The target was UPF0212 protein ENP88_05795 from Archaeoglobi, or possibly one domain of it. The site covered several β-strands, where small hydrophobic residues lay beside acidic ones, and an adjoining loop. The binder was a nanobody, numbered here sequentially along its chain, as is the target.

Target sequence: MPDYIVAVQVGWIVKKVKSVEDAIRIAIAEAGKKLSPDLSFVRINVGTLDCPKCGSTFKSAFLVSKTALVGLVLEMKVFNAQSKEHAERIAKREIGKRMPNIAIEVLDVKEI

Starting nanobody: EVQLVESGGGLVQAGGSLRLSCVASGIIVAVAKLAWYRQPPGNERDWVATIGYMTTDYADSVKGRFTVSRDNAKNTLYLQMNSLEPEDTATYYCWDKKRKIWGQGTLVTVSS

A model of the two together, with the target as the first chain:
Amino acid sequence: MPDYIVAVQVGWIVKKVKSVEDAIRIAIAEAGKKLSPDLSFVRINVGTLDCPKCGSTFKSAFLVSKTALVGLVLEMKVFNAQSKEHAERIAKREIGKRMPNIAIEVLDVKEI
Amino acid sequence: EVQLVESGGGLVQAGGSLRLSCVASGIIVAVAKLAWYRQPPGNERDWVATIGYMTTDYADSVKGRFTVSRDNAKNTLYLQMNSLEPEDTATYYCWDKKRKIWGQGTLVTVSS
């Protein structure tokens, strides 16, 4: 059965920050902590944010009143999955366990 | 507002090359799943190529001759077309399936 890389996008809330740059750095660190230790191999990159009403995509972060919403992309390697769809379900389930109440959108799946 | 604008079409001799551009606004090309379609005169739109976050895919008829790519800094999707044939004559469209948005199209005419 093949291996896959699954890329998912999440929105991360960072409180008590004064800049978008700091918010992004903190979001990456906090997400990494939530994935540790079992999913420490998941790569975390800067992502984007979607507007739910208009469908427009914002760049990596949005800061209002010292609270930021940061888009992150998580790249998870999934071994021995039955299909692309199976790999997607595994990735969403495993990440979701560590990030409750966070919506997870699959961006892409690549067979290795 | 999401908008896709194609350019780069024109008249080219068989065997020649042409690069099409699709400039996006309101979405981030780096994470989007975008496609090229083409509509030959008097025919339906045919899928040409897709680019995702980590993947590319091509119709069999263009594989090896066409390359899809993007420039994230310019928020632009490209279609490099080599070894053009008269059968490649069509209006070429950029497509965002998630948002159901087409560009206006750019005409490519390949002469024998």
């Amino acid at each position: 059965m093949p291996d896959y890389i699954v890329a998912v996008q999440v929105g991360w809330i960072v409180k008590k920050v004064k800049s978008v740059e700091d918010a992004i750095r903190i979001a990456i660190a906090e997400a990494g902590k939530k994935l540790s230790p079992d999913l420490s191999f998941v790569r975390i990159n800067v992502g984007t944010l979607d507007c739910p009403k208009c469908g427009s995509t914002f760049k990596s972060a949005f800061l209002v009143s010292k609270t930021a919403l940061v888009g992150l992309v998580l790249e998870m390697k999934v071994f021995n999955a039955q299909s692309k769809e199976h790999a997607e379900r595994i990735a969403k389930r495993e990440i979701g366990k560590r990030m409750p109440n966070i919506a997870i959108e699959v961006l892409d799946v690549k067979e290795i | 507002e999401v908008q896709l604008v194609e350019s780069g079409g024109g008249l080219v001799q068989a065997g020649g090359s042409l690069r099409l551009s699709c400039v996006a606004s309101g979405i981030i090309v780096a994470v989007a799943k975008l496609a090229w379609y083409r509509q030959p005169p008097g025919n339906e739109r045919d899928w040409v190529a897709t680019i995702g976050y980590m993947t590319t895919d091509y119709a069999d008829s263009v594989k090896g001759r066409f390359t899809v790519s993007r420039d994230n800094a310019k928020n632009t999707l490209y279609l490099q077309m080599n070894s053009l044939e008269p059968e490649d004559t069509a209006t070429y469209y950029c497509w965002d399936k998630k948002r159901k948005i087409w560009g206006q199209g750019t005409l490519v005419t390949v002469s024998s």

At the start, CDR1 lay against target Thr48 and Thr57, CDR2 sat on the strands around Ala7 and Asp108, and CDR3 reached Asp50 and Glu105. Each variant was made from the leading design at the time, called the parent. All structures and binding outcomes here came from computation, and none was measured.

## Variant 1: V31L

V31L in CDR1 left predicted binding about the same, so the parent stayed. Valine had touched target Thr48, and the longer leucine also reached Gly47 and Val73. Binder Tyr53 lost its contact with target Leu107, which may have offset the gain.

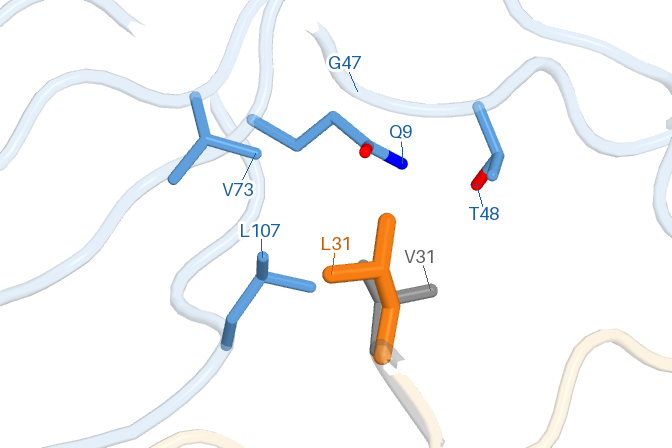
V31L, with the old side chain gray, the new one orange and target residues blue, including Gly47, Thr48 and Val73. These views use one predicted model apiece and draw its polar contacts as dashes; only those that persist from model to model count as bonds in the text.

## Variant 2: T55Q

T55Q in CDR2 was predicted to destabilize the complex severely. Threonine had hydrogen-bonded to target Asp108 through both backbone and side chain, while resting against Lys110. Glutamine kept only the Lys110 contact, probably because its polar end lay too far out to replace the short hydroxyl.

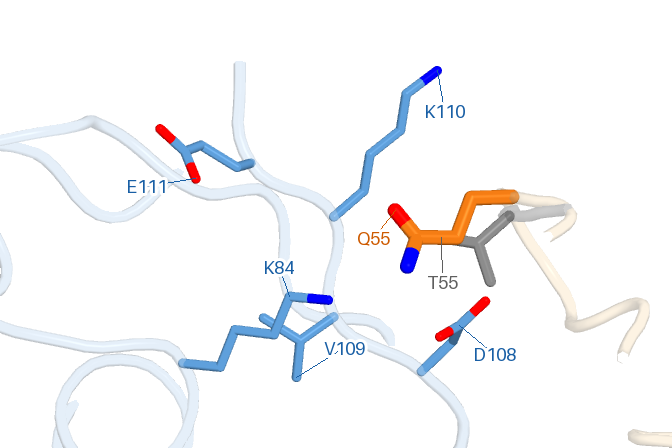
T55Q beside target Asp108, Val109 and Lys110.

## Variant 3: I28L, V31T, G52L

Together, I28L, V31T and G52L scored far below the parent. In CDR1, Leu28 kept target Thr48 but lost Thr57, and Thr31 hydrogen-bonded to Thr48. In CDR2, Leu52 pressed against Asp108, which glycine had only grazed. A greasy group beside that carboxylate may have been costly, but no swap was isolated.

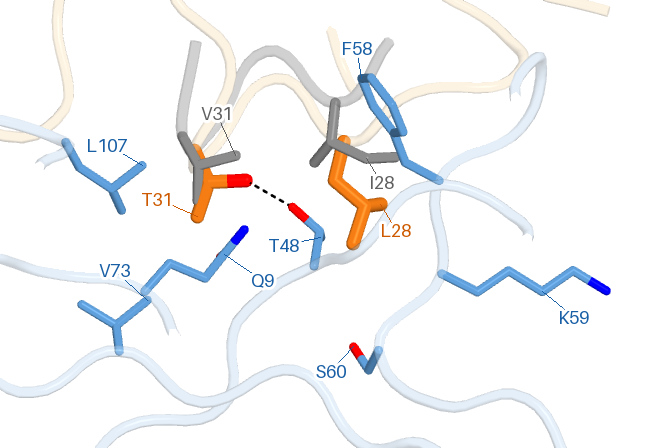
I28L and V31T near target Thr48, Phe58 and Val73.

## Variant 4: G26L, I28D, V31L

The CDR1 swaps G26L, I28D and V31L were predicted to boost binding, and this variant became the parent. Leu26 added contact with target Ser56, Asp28 gained a backbone hydrogen bond to Thr57, and Leu31 again reached Gly47 and Val73. V31L alone had been neutral, which pointed toward the other swaps or the combination.

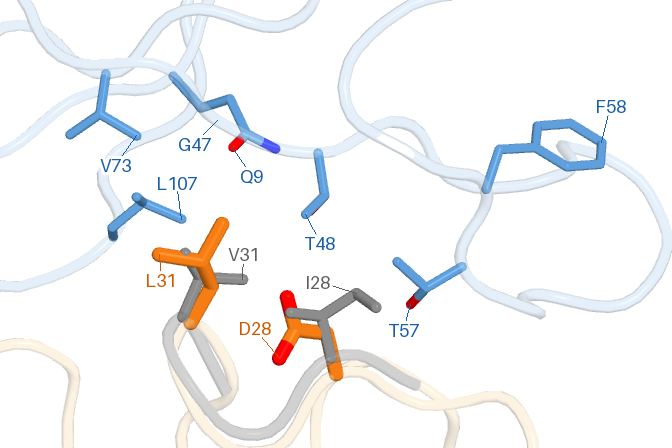
V31L and I28D near target Gly47, Thr48, Thr57 and Val73.

## Variant 5: M54L

M54L in CDR2 scored level with the parent and was not kept. Leucine lost methionine's contact with target Val109 but still covered Ile5, Ala7 and Lys110 and kept the backbone hydrogen bond to Asp108. Either hydrophobic side chain seemed adequate.

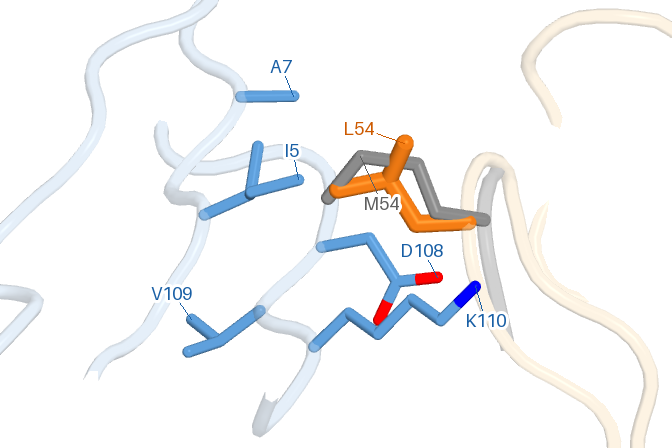
M54L among target Ile5, Ala7, Asp108 and Lys110.

## Variant 6: Y53S

With Y53S, the nanobody was predicted to bind worse. The CDR2 tyrosine had lain across target Ala7 and Val73 and hydrogen-bonded to Glu75. Serine retained only the backbone bond to Asp108, presumably leaving that hydrophobic patch uncovered.

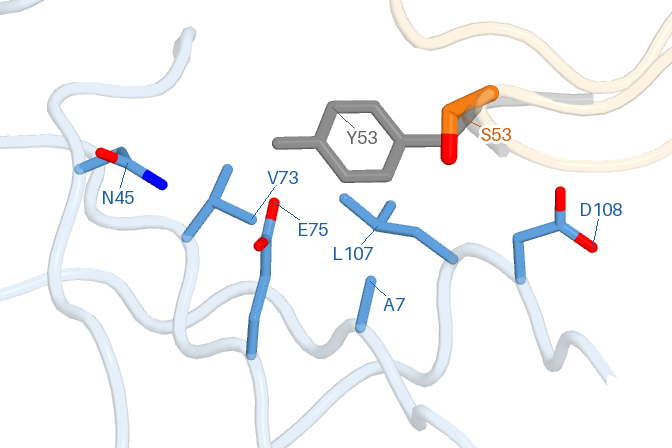
Y53S facing target Ala7, Val73 and Glu75.

## Variant 7: G52S

G52S made little difference to predicted binding, and the parent was retained. Serine made fuller contact with target Asp108 than glycine had, while binder Tyr53 lost side-chain contact there and binder Asp28 eased off target Thr57. There was apparently room for a small polar group.

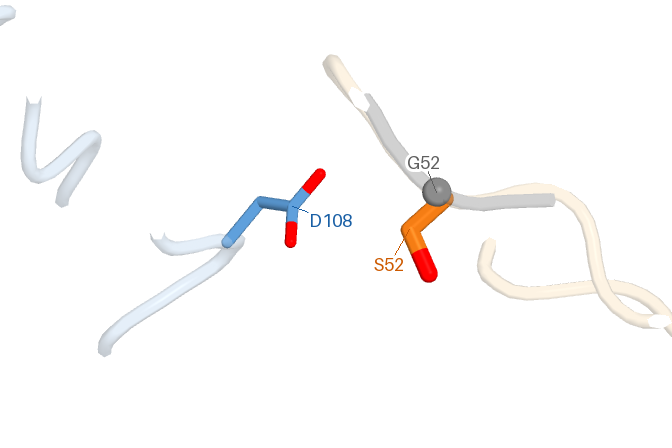
G52S next to target Asp108.

## Variant 8: L34M, M54L

Pairing L34M with M54L scored about the same as the parent, and neither was adopted. Position 34 in CDR1 had no lasting target contact with either side chain, and Leu54 behaved as it had alone.

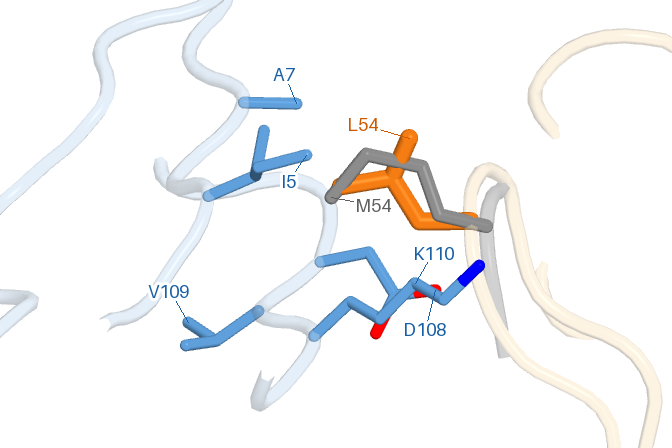
M54L with target Ile5, Ala7 and Val109.

## Variant 9: I27S, K33G, Y53E

I27S, K33G and Y53E were predicted to diminish binding sharply. The variant could not be placed reliably, so its contacts were unknown. Binder Ile27 and Lys33 had only brushed the target. Replacing the Tyr53 ring with a negative charge near target Glu75 and Asp108 was a plausible cause, though not a proven one.

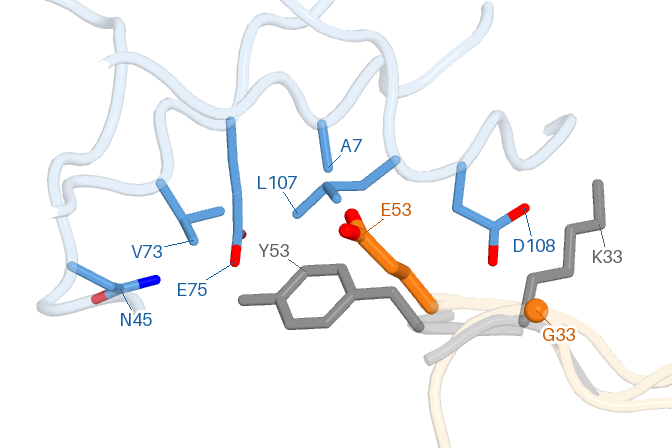
Y53E and K33G near target Glu75 and Asp108, with the variant laid onto the parent's pose.

## Variant 10: L31T

L31T scored on a par with the parent, which kept its leucine. Threonine exchanged contacts with target Gly47, Thr48 and Val73 for one with Leu107. CDR1 lost its backbone bonds to Thr57, while binder Asp28 gained a hydrogen bond to Thr48 and contact with Phe58. The loop seemed to have more than one comparable arrangement.

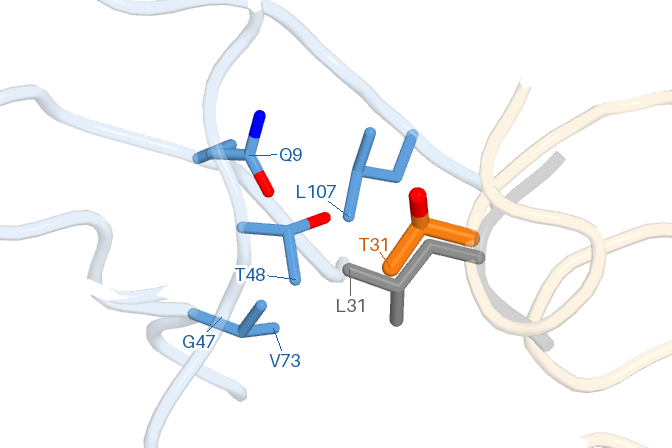
L31T amid target Thr48, Val73 and Leu107.

## Variant 11: L26F, G52F, T55I

Combining L26F, G52F and T55I was predicted to destabilize the complex greatly. No dependable binding geometry emerged. Isoleucine lacked the hydroxyl that Thr55 had offered target Asp108, and Phe52 may have crowded the same spot, but their effects could not be separated from that of Phe26.

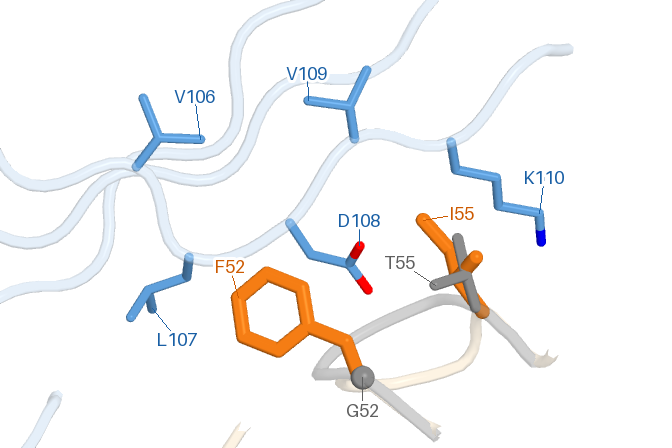
T55I and G52F near target Leu107, Asp108 and Lys110, with the variant superimposed on the parent's pose.

## Variant 12: Y53N

Y53N scored far below the parent. Asparagine stayed against target Asp108 and kept the backbone bond, but reached none of Ala7, Val73 or Glu75. As with serine, a short polar group apparently could not stand in for the ring. The contacts did not explain why asparagine fared worse than serine.

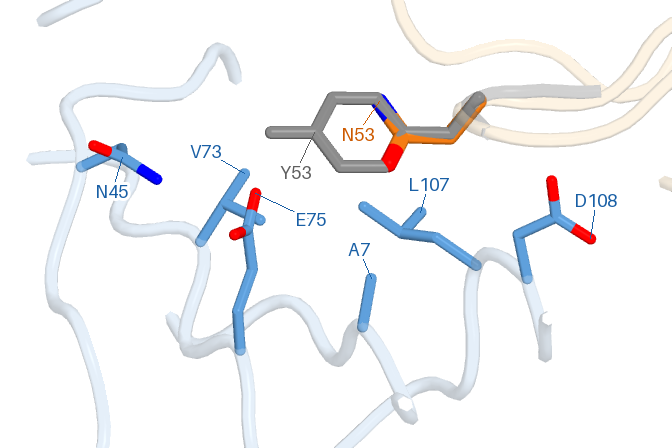
Y53N opposite target Ala7, Val73, Glu75 and Asp108.

## Variant 13: L26I, Y53F, T55R

The variant carrying L26I, Y53F and T55R was predicted to bind much worse. Its placement was too uncertain to read contacts from. Besides altering CDR1, it removed the hydroxyls that had bonded to target Glu75 and Asp108, so it could not show whether phenylalanine alone would serve at position 53.

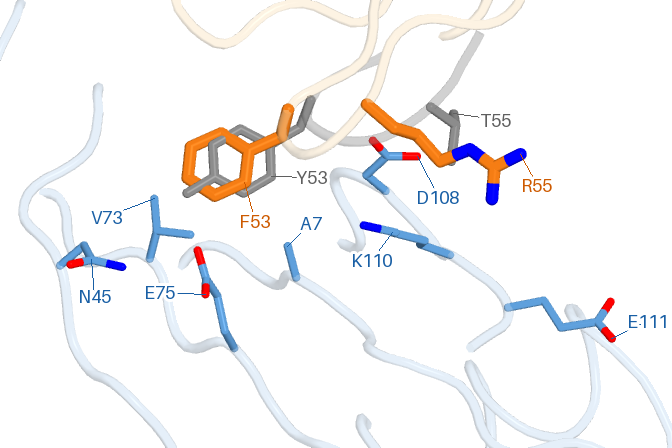
Y53F and T55R near target Glu75, Asp108 and Lys110.

## Variant 14: A30R, M54L

A30R with M54L was predicted to stabilize the complex, and both were carried forward. In CDR1, alanine had made no steady contact, whereas the long arginine hydrogen-bonded to the backbone of target Val46. Binder Asp28 shifted from target Thr57 to Phe58. Leu54 made the same contacts as before and had been neutral alone on this parent, so Arg30 was the likely source of the gain.

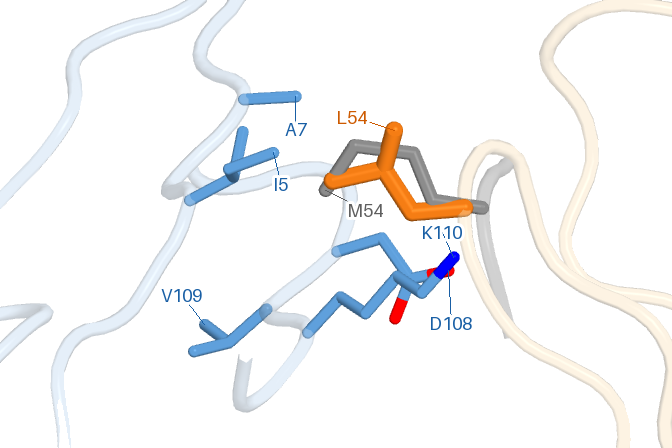
M54L against target Ile5, Ala7 and Lys110.

## Variant 15: L26G

L26G, restoring the original glycine, scored above the parent and replaced it. Leucine had rested on target Ser56, whereas glycine only skimmed Asp50, Ser56 and Phe58. The contacts did not account for the improvement, although a more flexible backbone might have helped CDR1 settle.

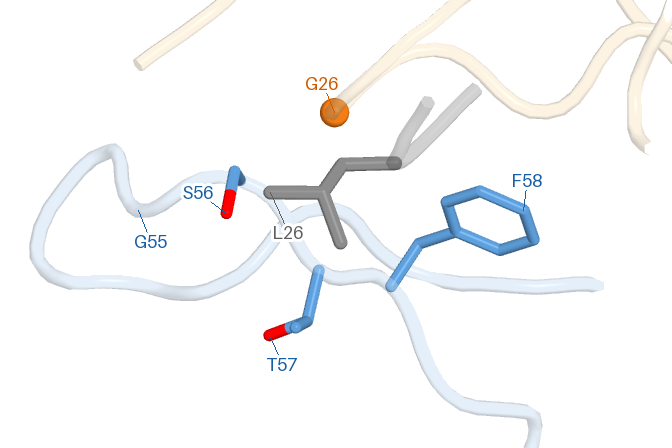
L26G alongside target Ser56, Thr57 and Phe58.

## Variant 16: G52E, R99Q

G52E plus R99Q was predicted to diminish binding heavily. Glu52 put a negative charge beside target Asp108, and binder Lys33 lost the salt bridge it had by then formed there. In CDR3, Gln99 traded arginine's salt bridge with Asp50 for a hydrogen bond to the Gly55 backbone, and binder Lys98 switched from target Glu105 to Asp50. Both swaps made the binder less positive against an acidic surface, and either could have contributed.

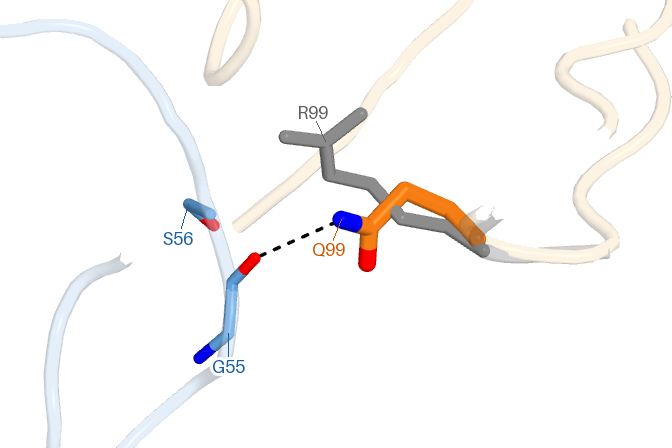
R99Q near target Gly55 and Ser56, with the parent laid onto the variant's pose.

## Variant 17: I27F, Y53V, T55K

The set I27F, Y53V and T55K scored below the parent. Phe27 only grazed the target loop, and Val53 touched Leu107 but gave up Ala7, Val73 and Glu75. Lys55 replaced threonine's hydrogen bonds to Asp108 with a salt bridge and bonded to the Val109 backbone. Those new interactions may have cushioned the loss of the tyrosine.

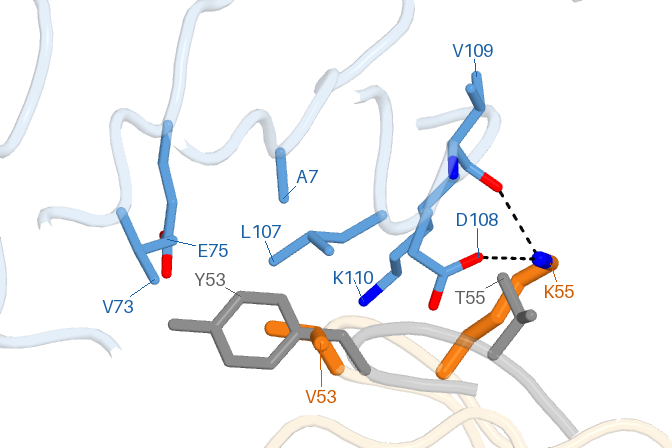
Y53V and T55K near target Val73, Glu75, Leu107 and Asp108.

## Variant 18: I27L, K33P, R99S

With I27L, K33P and R99S, the design was predicted to bind worse. Leu27 stayed peripheral, while Pro33 and Ser99 gave up the salt bridges to target Asp108 and Asp50. Binder Lys98 picked up Asp50, apparently without making up for the two missing positive charges.

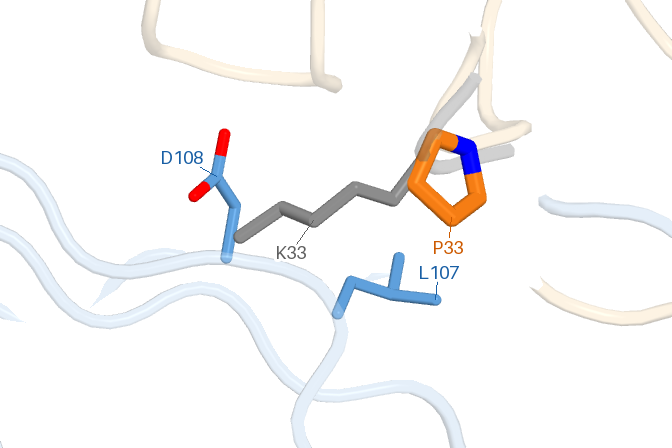
K33P beside target Leu107 and Asp108.

## Variant 19: L54H

L54H was predicted to destabilize the complex markedly. Histidine kept the backbone bond to target Asp108 and gained a hydrogen bond to Glu75, but left Ile5 and Ala7. Since methionine and leucine had both covered that pair, hydrophobic contact probably mattered more than an extra polar bond.

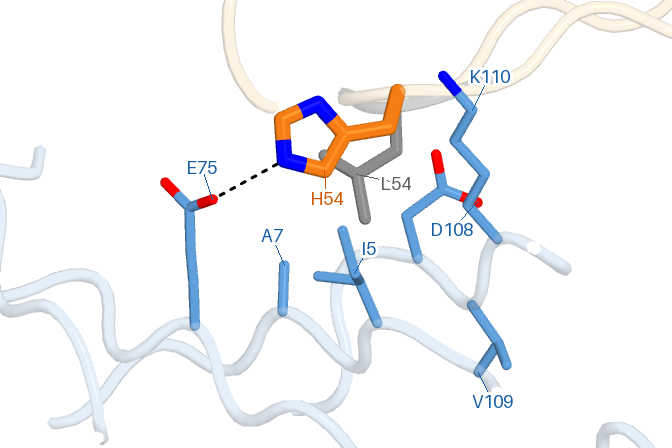
L54H near target Ile5, Ala7 and Glu75.

## The final design and what the target wants

The best design was variant 15, which carried I28D, A30R, V31L and M54L. It was predicted to bind far better than the start, with a confidently modelled interface.

Final nanobody: EVQLVESGGGLVQAGGSLRLSCVASGIDVRLAKLAWYRQPPGNERDWVATIGYLTTDYADSVKGRFTVSRDNAKNTLYLQMNSLEPEDTATYYCWDKKRKIWGQGTLVTVSS

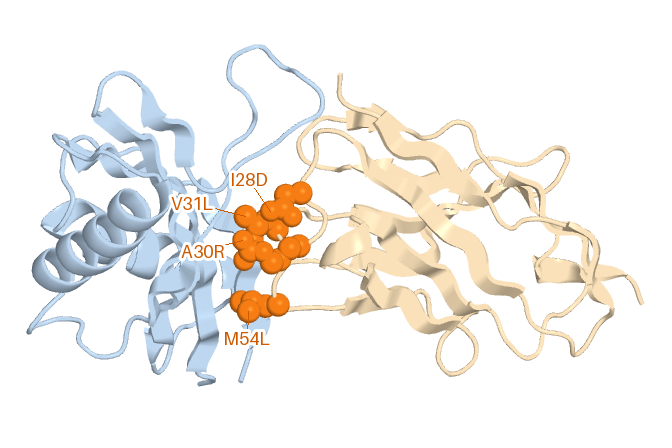
The final complex, with the target pale blue, the binder pale orange and side chains that differ from the start as orange spheres.

The predictions favored a CDR2 anchored along target Asp108 by backbone hydrogen bonds. Position 53 was best as tyrosine, covering Ala7 and Val73 and bonding to Glu75. Position 54 needed a hydrophobic side chain, leucine or methionine, over Ile5 and Ala7, and position 55 favored threonine's short hydroxyl. Around this core, the predictions favored positive binder residues facing the target's acids: Lys33 at Asp108, Lys98 at Glu105 and Arg99 at Asp50.

CDR1 was more forgiving. Position 31 accepted valine, leucine or threonine, while the best-scoring loop had glycine at 26, Asp28 bonded to target Thr48, and Arg30 reaching the target's Val46 backbone.

The clearest things to avoid were short polar residues at binder position 53, histidine at 54 and glutamine at 55. Evidence from combined swaps also argued against removing the positive charges or putting bulky or acidic residues at 52, where the predictions favored glycine or serine.